# Designing a nanobody against the flagellar chaperone FliS

The target is FliS from Thermoleophilia, a flagellar secretion chaperone that holds flagellin before export. The sequence used here may cover only one domain of the protein.

Target sequence: MATYAGNQSAAYKQQSILTAPPGRLVVMLYDGCLRFLFQSAYAMREGDRRQSQDRMRRAEAIIDELTVTLDHDRGGEIASRLQGIYAFCRRHLMEAAAEQDPTKIEEVSELLSELREAWAEIAGSEA

Starting nanobody (VHH): EVQLLESGGGEVQPGGSLRLSCAASGFTLSKYHMSWYRQAPGKQREWVSTILKYGFTLYAESVKGRFTISRDNAKNTLYLQMSSLRAEDTAVYYCAREGLSTWLLGNESAGVWGQGTLVTVKP

Backbone model:
């Protein structure tokens, strides 16, 4: 499908080409991840390390699911870009926990919010 | 006025190196995601590398290990250090200010672009 057009934008707009789940489900995963990140950063600022770690672990599990479901064969370079971004998010959250730096959690949230909006535009879902 | 001005292109032999510069004016470069793209004659413009405003870098597979994107926030300038150059790297190189949605969609109409600088790899 995307190979005939030769255009990654066209392949990307058919969400099943970049990930196994439909784009609406991808947006829902982003929303869940963002809620867990908010809760993690909030708990960290309150000094509740156990709650912060628990919420961060839940956010990380969603990032891992997003990474594993990327379709590199059909998604091409855009899938590789997303994989790199997700890898950065994971490293940044690890550093946030090691340093107890909630601003790093919030930076990951900002990045994922930008991506969420891109997915929402493609899926035609309400943001 | 928001502007990007590339420089540093030229002719180089295979295996050689060049450093491209992109001077930004009218905005603070470090507050945006910044990219390099290239376009060979008769071909579509292709993404080369991105540096996120958070400092993280990403590269196209064709340039990984050979090219390094960086920035100097004090000079408001983006760089692309190119090494181990090959004939297929011959292209006009453009810097661009990215939005991530534009980057994911591959839509060139949403960014701020420079005028480009020509790199020719030729024996």
């Amino acid at each position: 499908m995307a190979t005939y057009a030769g255009n990654q934008s066209a392949a990307y707009k058919q969400q099943s080409i970049l990930t196994a789940p439909p784009g609406r489900l991808v947006v829902m995963l982003y929303d869940g991840c963002l809620r867990f990140l908010f809760q993690s950063a909030y708990a960290m600022r309150e000094g509740d390390r156990r709650q912060s770690q628990d919420r961060m672990r839940r956010a990380e599990a969603i990032i891992d699911e997003l990474t594993v479901t990327l379709d590199h064969d059909r998604g091409g370079e855009i899938a590789s870009r997303l994989q790199g971004i997700y890898a950065f998010c994971r490293r940044h959250l690890m550093e946030a926990a090691a340093e107890q730096d909630p601003t790093k959690i919030e930076e990951v949230s900002e990045l994922l919010s930008e991506l969420r909006e891109a997915w929402a535009e493609i899926a035609g879902s309400e943001a | 006025e928001v502007q990007l001005l590339e420089s540093g292109g030229g002719e180089v032999q295979p295996g050689g190196s060049l450093r491209l510069s992109c001077a930004a004016s009218g905005f603070t470069l470090s507050k945006y995601h910044m990219s390099w793209y290239r376009q060979a004659p008769g071909k579509q413009r292709e993404w080369v590398s991105t540096i996120l405003k958070y400092g993280f870098t990403l590269y196209a597979e064709s340039v990984k290990g050979r090219f390094t994107i960086s920035r100097d926030n004090a000079k408001n300038t983006l760089y692309l250090q190119m090494s181990s150059l090959r004939a297929e790297d011959t292209a006009v190189y453009y810097c661009a200010r990215e939005g991530l949605s534009t980057w994911l969609l591959g839509n060139e109409s949403a960014g701020v672009w420079g005028q480009g600088t020509l790199v020719t790899v030729k024996p």

The site lies across helices of FliS. It combines nonpolar residues, including I85, F88, L111, L115 and A118, with the basic R81 and the acidic E107, E110 and E114. The starting nanobody meets it mainly through CDR2 and CDR3, helped by H33 in CDR1 and W47 in the framework.

All structures here come from modelling, and each effect on binding is a prediction made by scoring the modelled interface. Each candidate makes one swap in the working design, meaning the best binder so far, and is compared with it. Residues are numbered sequentially along each chain, not by an antibody scheme.

## 1. L104V

Swapping leucine for valine at position 104 in CDR3 gives a candidate that ranks worse. The leucine rests against FliS I78 and L82, while the valine variant cannot be placed with confidence. A shorter side chain may fail to reach that patch in the starting arrangement, but there are no reliable new contacts to confirm this. The working design is unchanged.

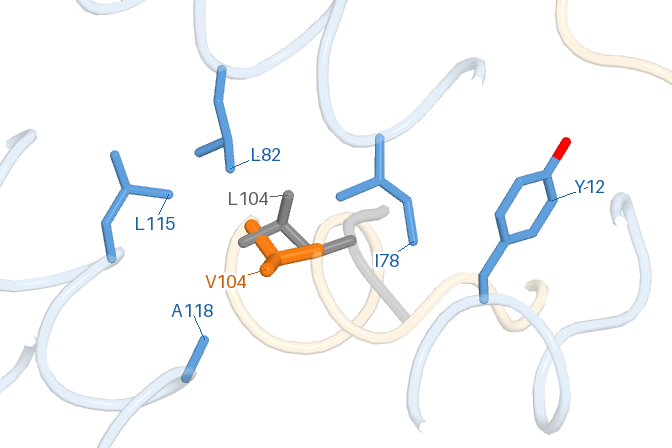
L104V, with the old side chain in gray, the new one in orange, and FliS Y12, I78, L82, L115 and A118 in blue. The close-ups each come from a single predicted structure, whose polar contacts are dashed; a bond that most other predictions lack is treated as absent in the text.

## 2. L105W

With L105W in CDR3, computed binding stays about level. The leucine touches FliS Y12 and I122. The binder repositions, and the tryptophan lies against FliS Q14, L18, I78, A118, W119 and I122, hydrogen bonding through its own backbone to Q14 and also to the backbone of A118. The cost of accommodating the large ring may offset its broader contact. L105 stays.

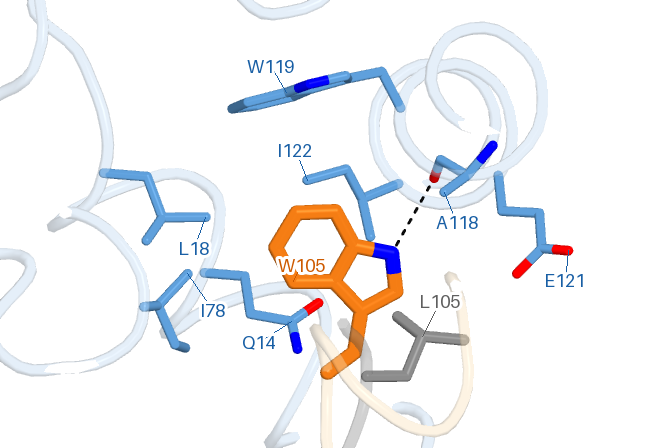
L105W among FliS Q14, L18, I78, A118, W119 and I122.

## 3. S101T

The CDR3 swap S101T ranks about the same. Threonine keeps serine's contact with FliS A118 and adds a hydrogen bond to FliS E121, while binder H33 settles against FliS E114. A new hydrogen bond often just replaces one to water, which may be why it brings no clear gain. The swap is not kept.

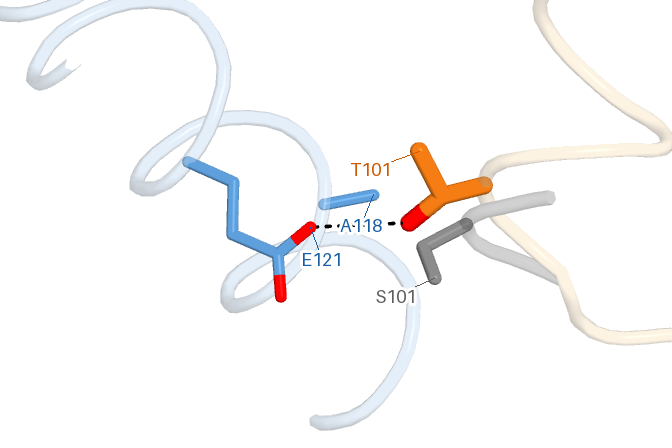
S101T beside FliS A118 and E121.

## 4. L52I

L52I, in CDR2, is superior by the score. Leucine contacts FliS L111, whereas isoleucine meets FliS F88 as the binder shifts, and binder L104 gains contact with FliS A118. Isoleucine is equally large but branches closer to the backbone, so the benefit probably comes from shape and from how it seats the binder. This candidate becomes the working design.

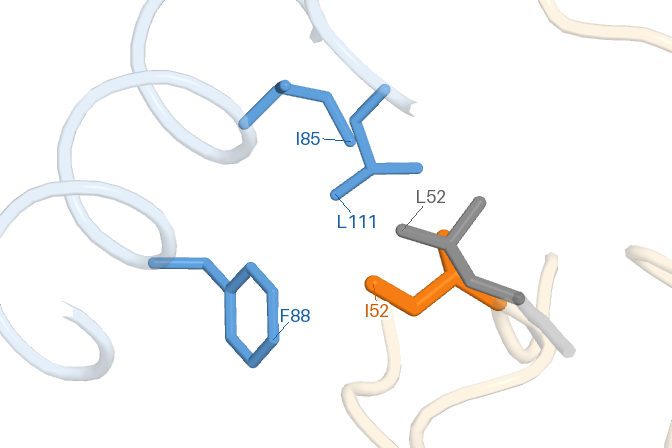
L52I with FliS I85, F88 and L111.

## 5. W103Q

Computed binding goes down sharply with W103Q in CDR3. The tryptophan lies against FliS R81 and I85, and with glutamine the model finds no dependable placement. A broad aromatic ring suits both an arginine and an aliphatic neighbour, and a smaller, polar amide probably cannot replace it. W103 is retained.

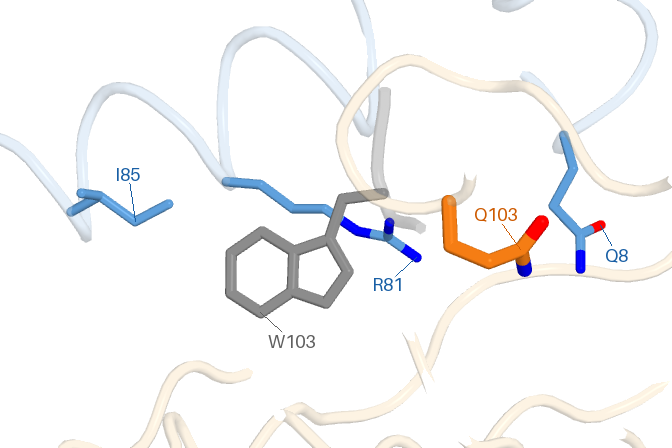
W103Q with FliS Q8, R81 and I85.

## 6. K53Y

The candidate carrying K53Y in CDR2 is inferior by the score. Lysine lies along FliS E110 and forms a salt bridge with it, while tyrosine offers that residue only a hydrogen bond. Losing a positive charge beside this acidic stretch is the likely cost, and the working design keeps K53.

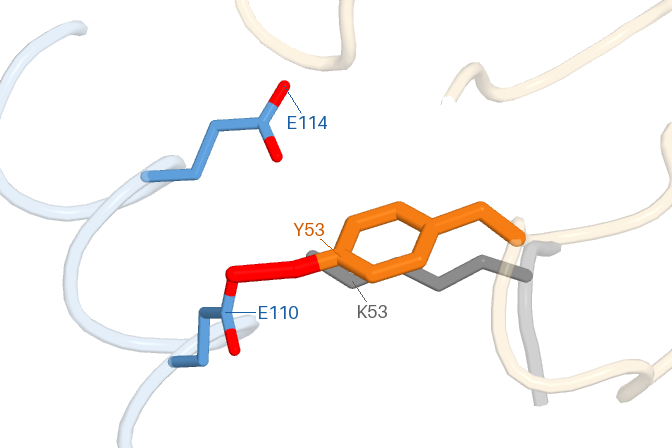
K53Y near FliS E110 and E114.

## 7. Y54R

Y54R, also in CDR2, ranks worse. Tyrosine contacts FliS E107 and L111 and hydrogen bonds to E110. Arginine forms salt bridges with both glutamates but gives up L111, and binder W103 picks up FliS I78 and L82. Charge pairing apparently does not make up for a ring that covers nonpolar surface while presenting a hydroxyl. Y54 stays.

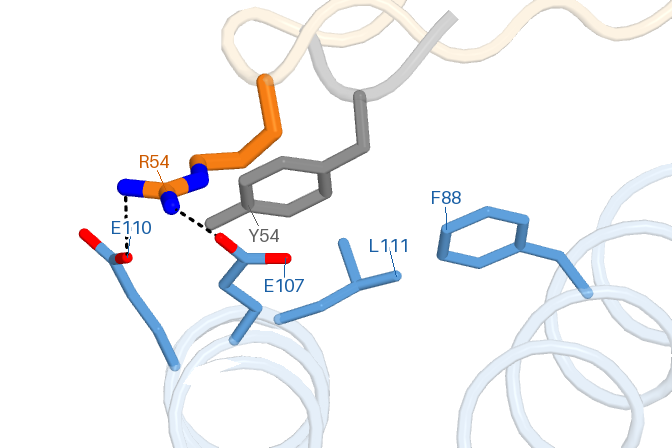
Y54R with FliS F88, E107, E110 and L111.

## 8. T102K

Making the swap T102K in CDR3 leaves the ranking essentially unchanged. Neither side chain holds a lasting contact with the target. As the binder moves, its S101 hydrogen bonds to the backbone of FliS A118, its L104 trades FliS A118 for L115, and its L100 leaves FliS L111. These changes seem to cancel, and T102 is kept.

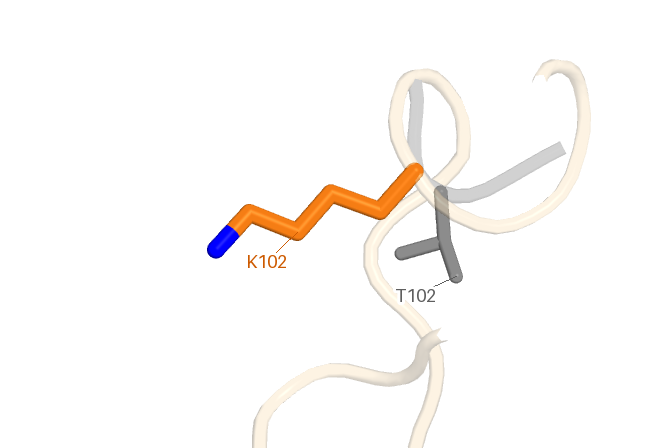
T102K, with no FliS residue close enough to be drawn.

## 9. L104V

When L104V is made in the design carrying I52, computed binding goes up by a large margin. Here the CDR3 leucine contacts FliS L82, A118 and W119, and valine keeps A118 and W119. The binder shifts, bringing its L100 onto FliS I85 and its E108 into a salt bridge with FliS R81.

The same swap ranks worse in candidate 1, and the two backgrounds differ only by L52I. Plausibly, once position 104 faces FliS A118 and W119, a smaller side chain lets the rest of the loop fit better. The working design now carries I52 and V104.

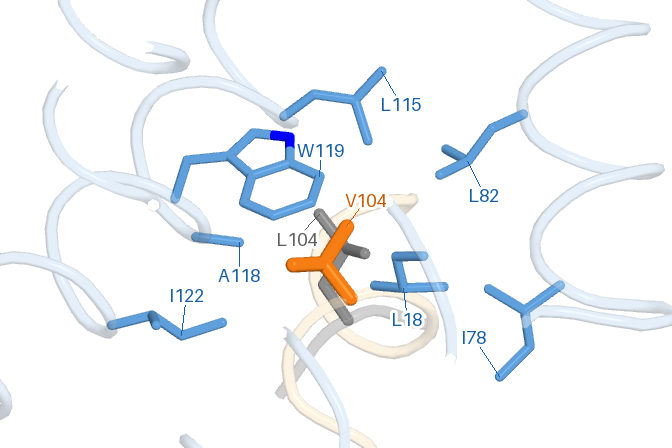
L104V among FliS L18, I78, L82, L115, A118, W119 and I122.

## 10. Y54F

The CDR2 swap Y54F ranks far worse. Phenylalanine touches FliS E107, E110 and L111, but loses tyrosine's hydrogen bond to E110 and its contact with F88. Binder K53 gains packing against FliS E110, while the salt bridge from binder E108 to FliS R81 disappears. Since only a hydroxyl is removed, that group probably helps position the wider interface. The tyrosine remains.

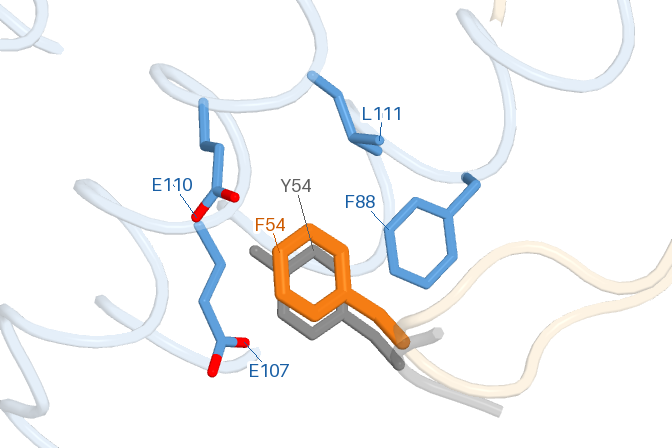
Y54F beside FliS F88, E107, E110 and L111.

## 11. F56G

By the score, F56G in CDR2 is roughly a tie. Phenylalanine sits against FliS F88, which glycine only grazes. Binder I52 now reaches F88, and binder Y37 hydrogen bonds to FliS R81, perhaps compensating for the missing ring. The swap is not carried forward.

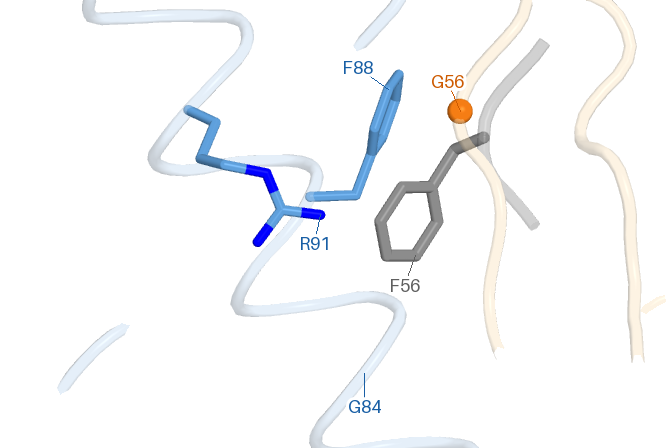
F56G with FliS G84, F88 and R91.

## 12. L100M

With L100M in CDR3, the candidate is greatly inferior by the score. Leucine spans FliS I85 and L115, whereas methionine leaves I85 and lies along L111, E114 and L115. Binder I52 and Y54 both lose FliS L111, and binder L105 loses FliS A118. The longer, flexible chain seems to displace its neighbours, at a cost that a new salt bridge from binder K53 to FliS E114 does not repay. L100 stays.

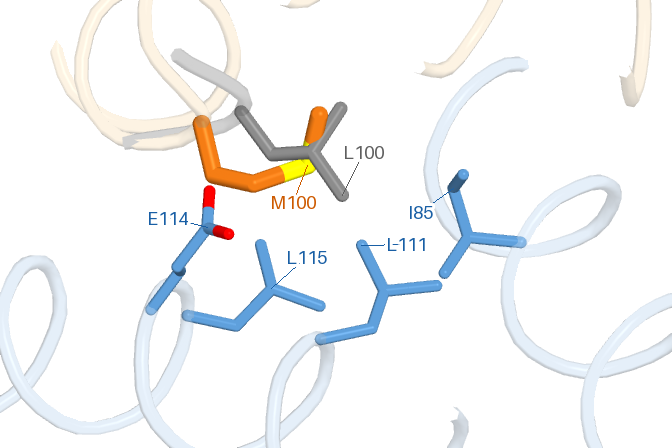
L100M among FliS I85, L111, E114 and L115.

## 13. F56T

Computed binding hardly moves with F56T in CDR2. Threonine preserves the contact with FliS F88 and adds a hydrogen bond to FliS R91. Together with the glycine result, this suggests that position 56 does not need an aromatic ring. The working design keeps F56.

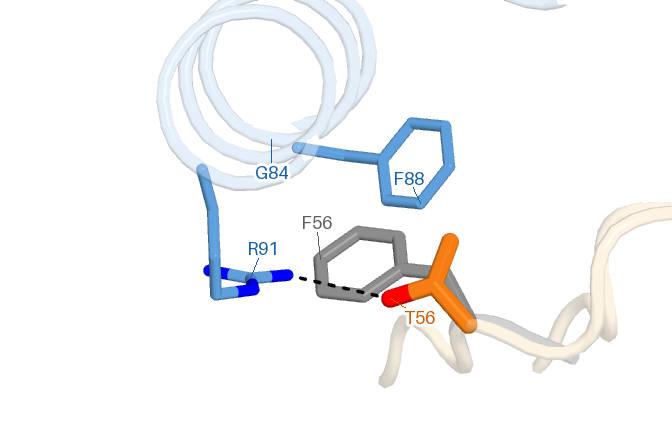
F56T near FliS G84, F88 and R91.

## 14. S101P

S101P in CDR3 ranks much worse. Serine only brushes FliS E114 and A118, while proline presses against E114 and L115 and the binder moves. Binder I52 exchanges FliS I85 and L111 for F88, and binder W47 loses FliS E77. There are polar gains: a salt bridge from binder K53 to FliS E114, and a backbone hydrogen bond from binder E61 to FliS E77.

Because threonine is tolerated here in the starting design, proline's constraint on the backbone is a likely cause. S101 is retained.

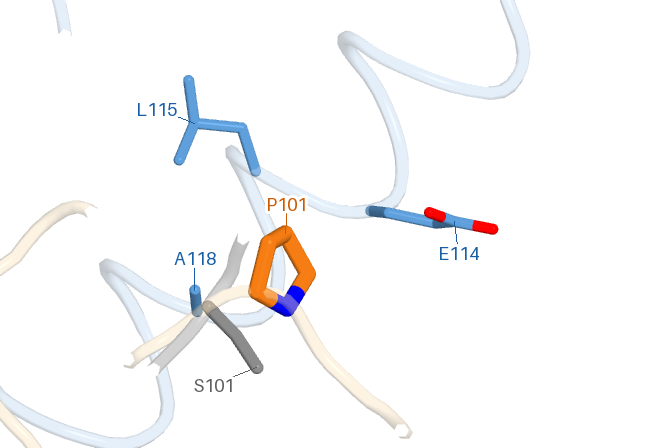
S101P with FliS E114, L115 and A118.

## 15. G106R

The CDR3 swap G106R sends computed binding steeply down. Neither residue contacts the target consistently, so the effect appears indirect. Binder I52, L58 and L100 all lose FliS I85, although binder K53 and S101 gain packing against FliS E110 and A118, respectively. Glycine may allow a loop shape that arginine cannot adopt, and it stays in place.

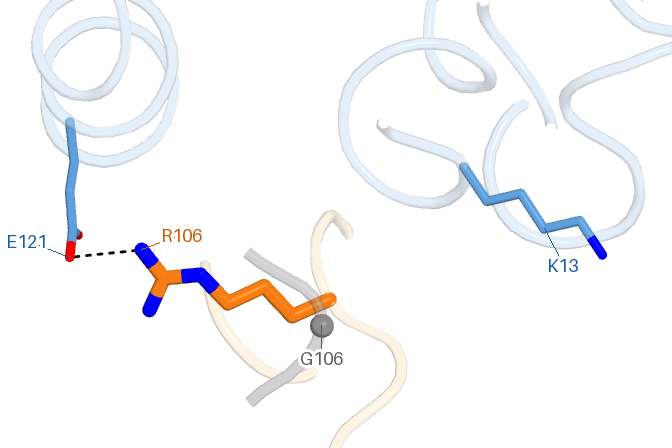
G106R with FliS K13 and E121.

## 16. K53Y

Repeated in the design carrying both I52 and V104, the CDR2 swap K53Y is far inferior by the score. Again the salt bridge to FliS E110 becomes a hydrogen bond. This time the binder also shifts, separating its I52 from FliS L111, its L100 from FliS I85 and its L105 from FliS E121. Both backgrounds point to a role for the positive charge, and K53 is kept.

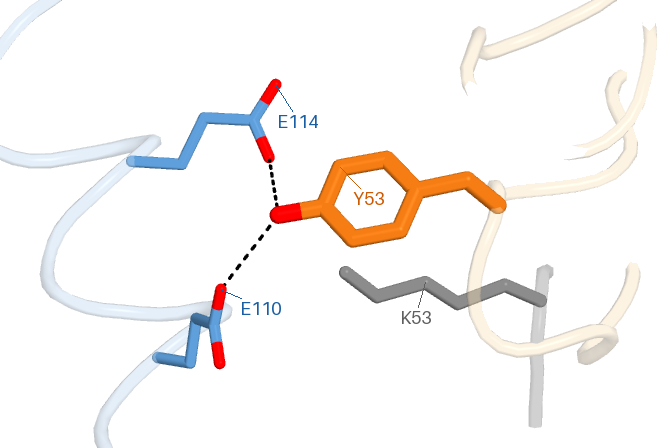
K53Y beside FliS E110 and E114.

## The best design

The best design is candidate 9, which combines L52I and L104V. It ranks far better than the starting nanobody, and its interface is predicted with confidence.

Best sequence: EVQLLESGGGEVQPGGSLRLSCAASGFTLSKYHMSWYRQAPGKQREWVSTIIKYGFTLYAESVKGRFTISRDNAKNTLYLQMSSLRAEDTAVYYCAREGLSTWVLGNESAGVWGQGTLVTVKP

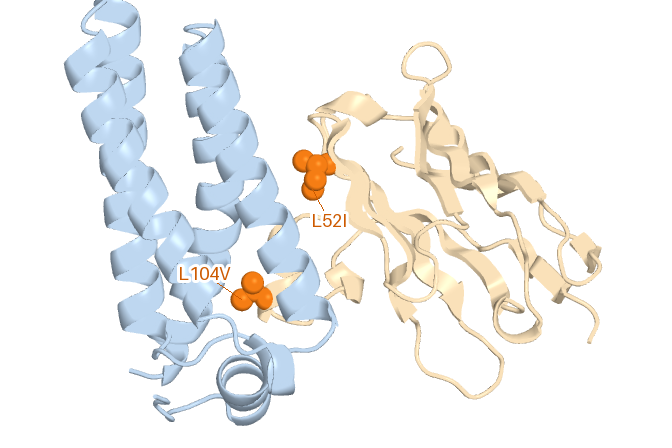
The whole complex, with FliS in pale blue, the nanobody in pale orange, and the side chains changed by L52I and L104V as orange spheres.

## What FliS wants from a binder

The predictions favor a closely fitted nonpolar centre. Binder I52, L58, L100 and W103 converge on FliS I85, with I52 also covering FliS L111 and L100 covering FliS L115. Binder V104 and L105 extend the interface toward FliS A118, W119 and I122. Among the side chains tried, the preferred ones are isoleucine at 52, leucine at 100 and a large aromatic at 103, with valine at 104 favored only once I52 is present.

Around that centre, the predictions favor a positive charge at binder position 53 and a hydroxyl-bearing ring at 54, both directed at FliS E110. Binder H33 hydrogen bonds to FliS E114, binder E108 pairs with FliS R81, and binder W47 rests on FliS E77 and R81, though these positions, like 58, are not tested by swaps. Binder position 56 tolerates much smaller residues, and S101T, T102K and L105W are about neutral where tried.

The changes to avoid, by these predictions, are removing the charge at 53, the hydroxyl or ring at 54, or the aromatic at 103, and placing methionine at 100, proline at 101 or arginine at 106. Added salt bridges and hydrogen bonds bring no computed benefit in the candidates that give up packing on FliS I85 or L111 to make them.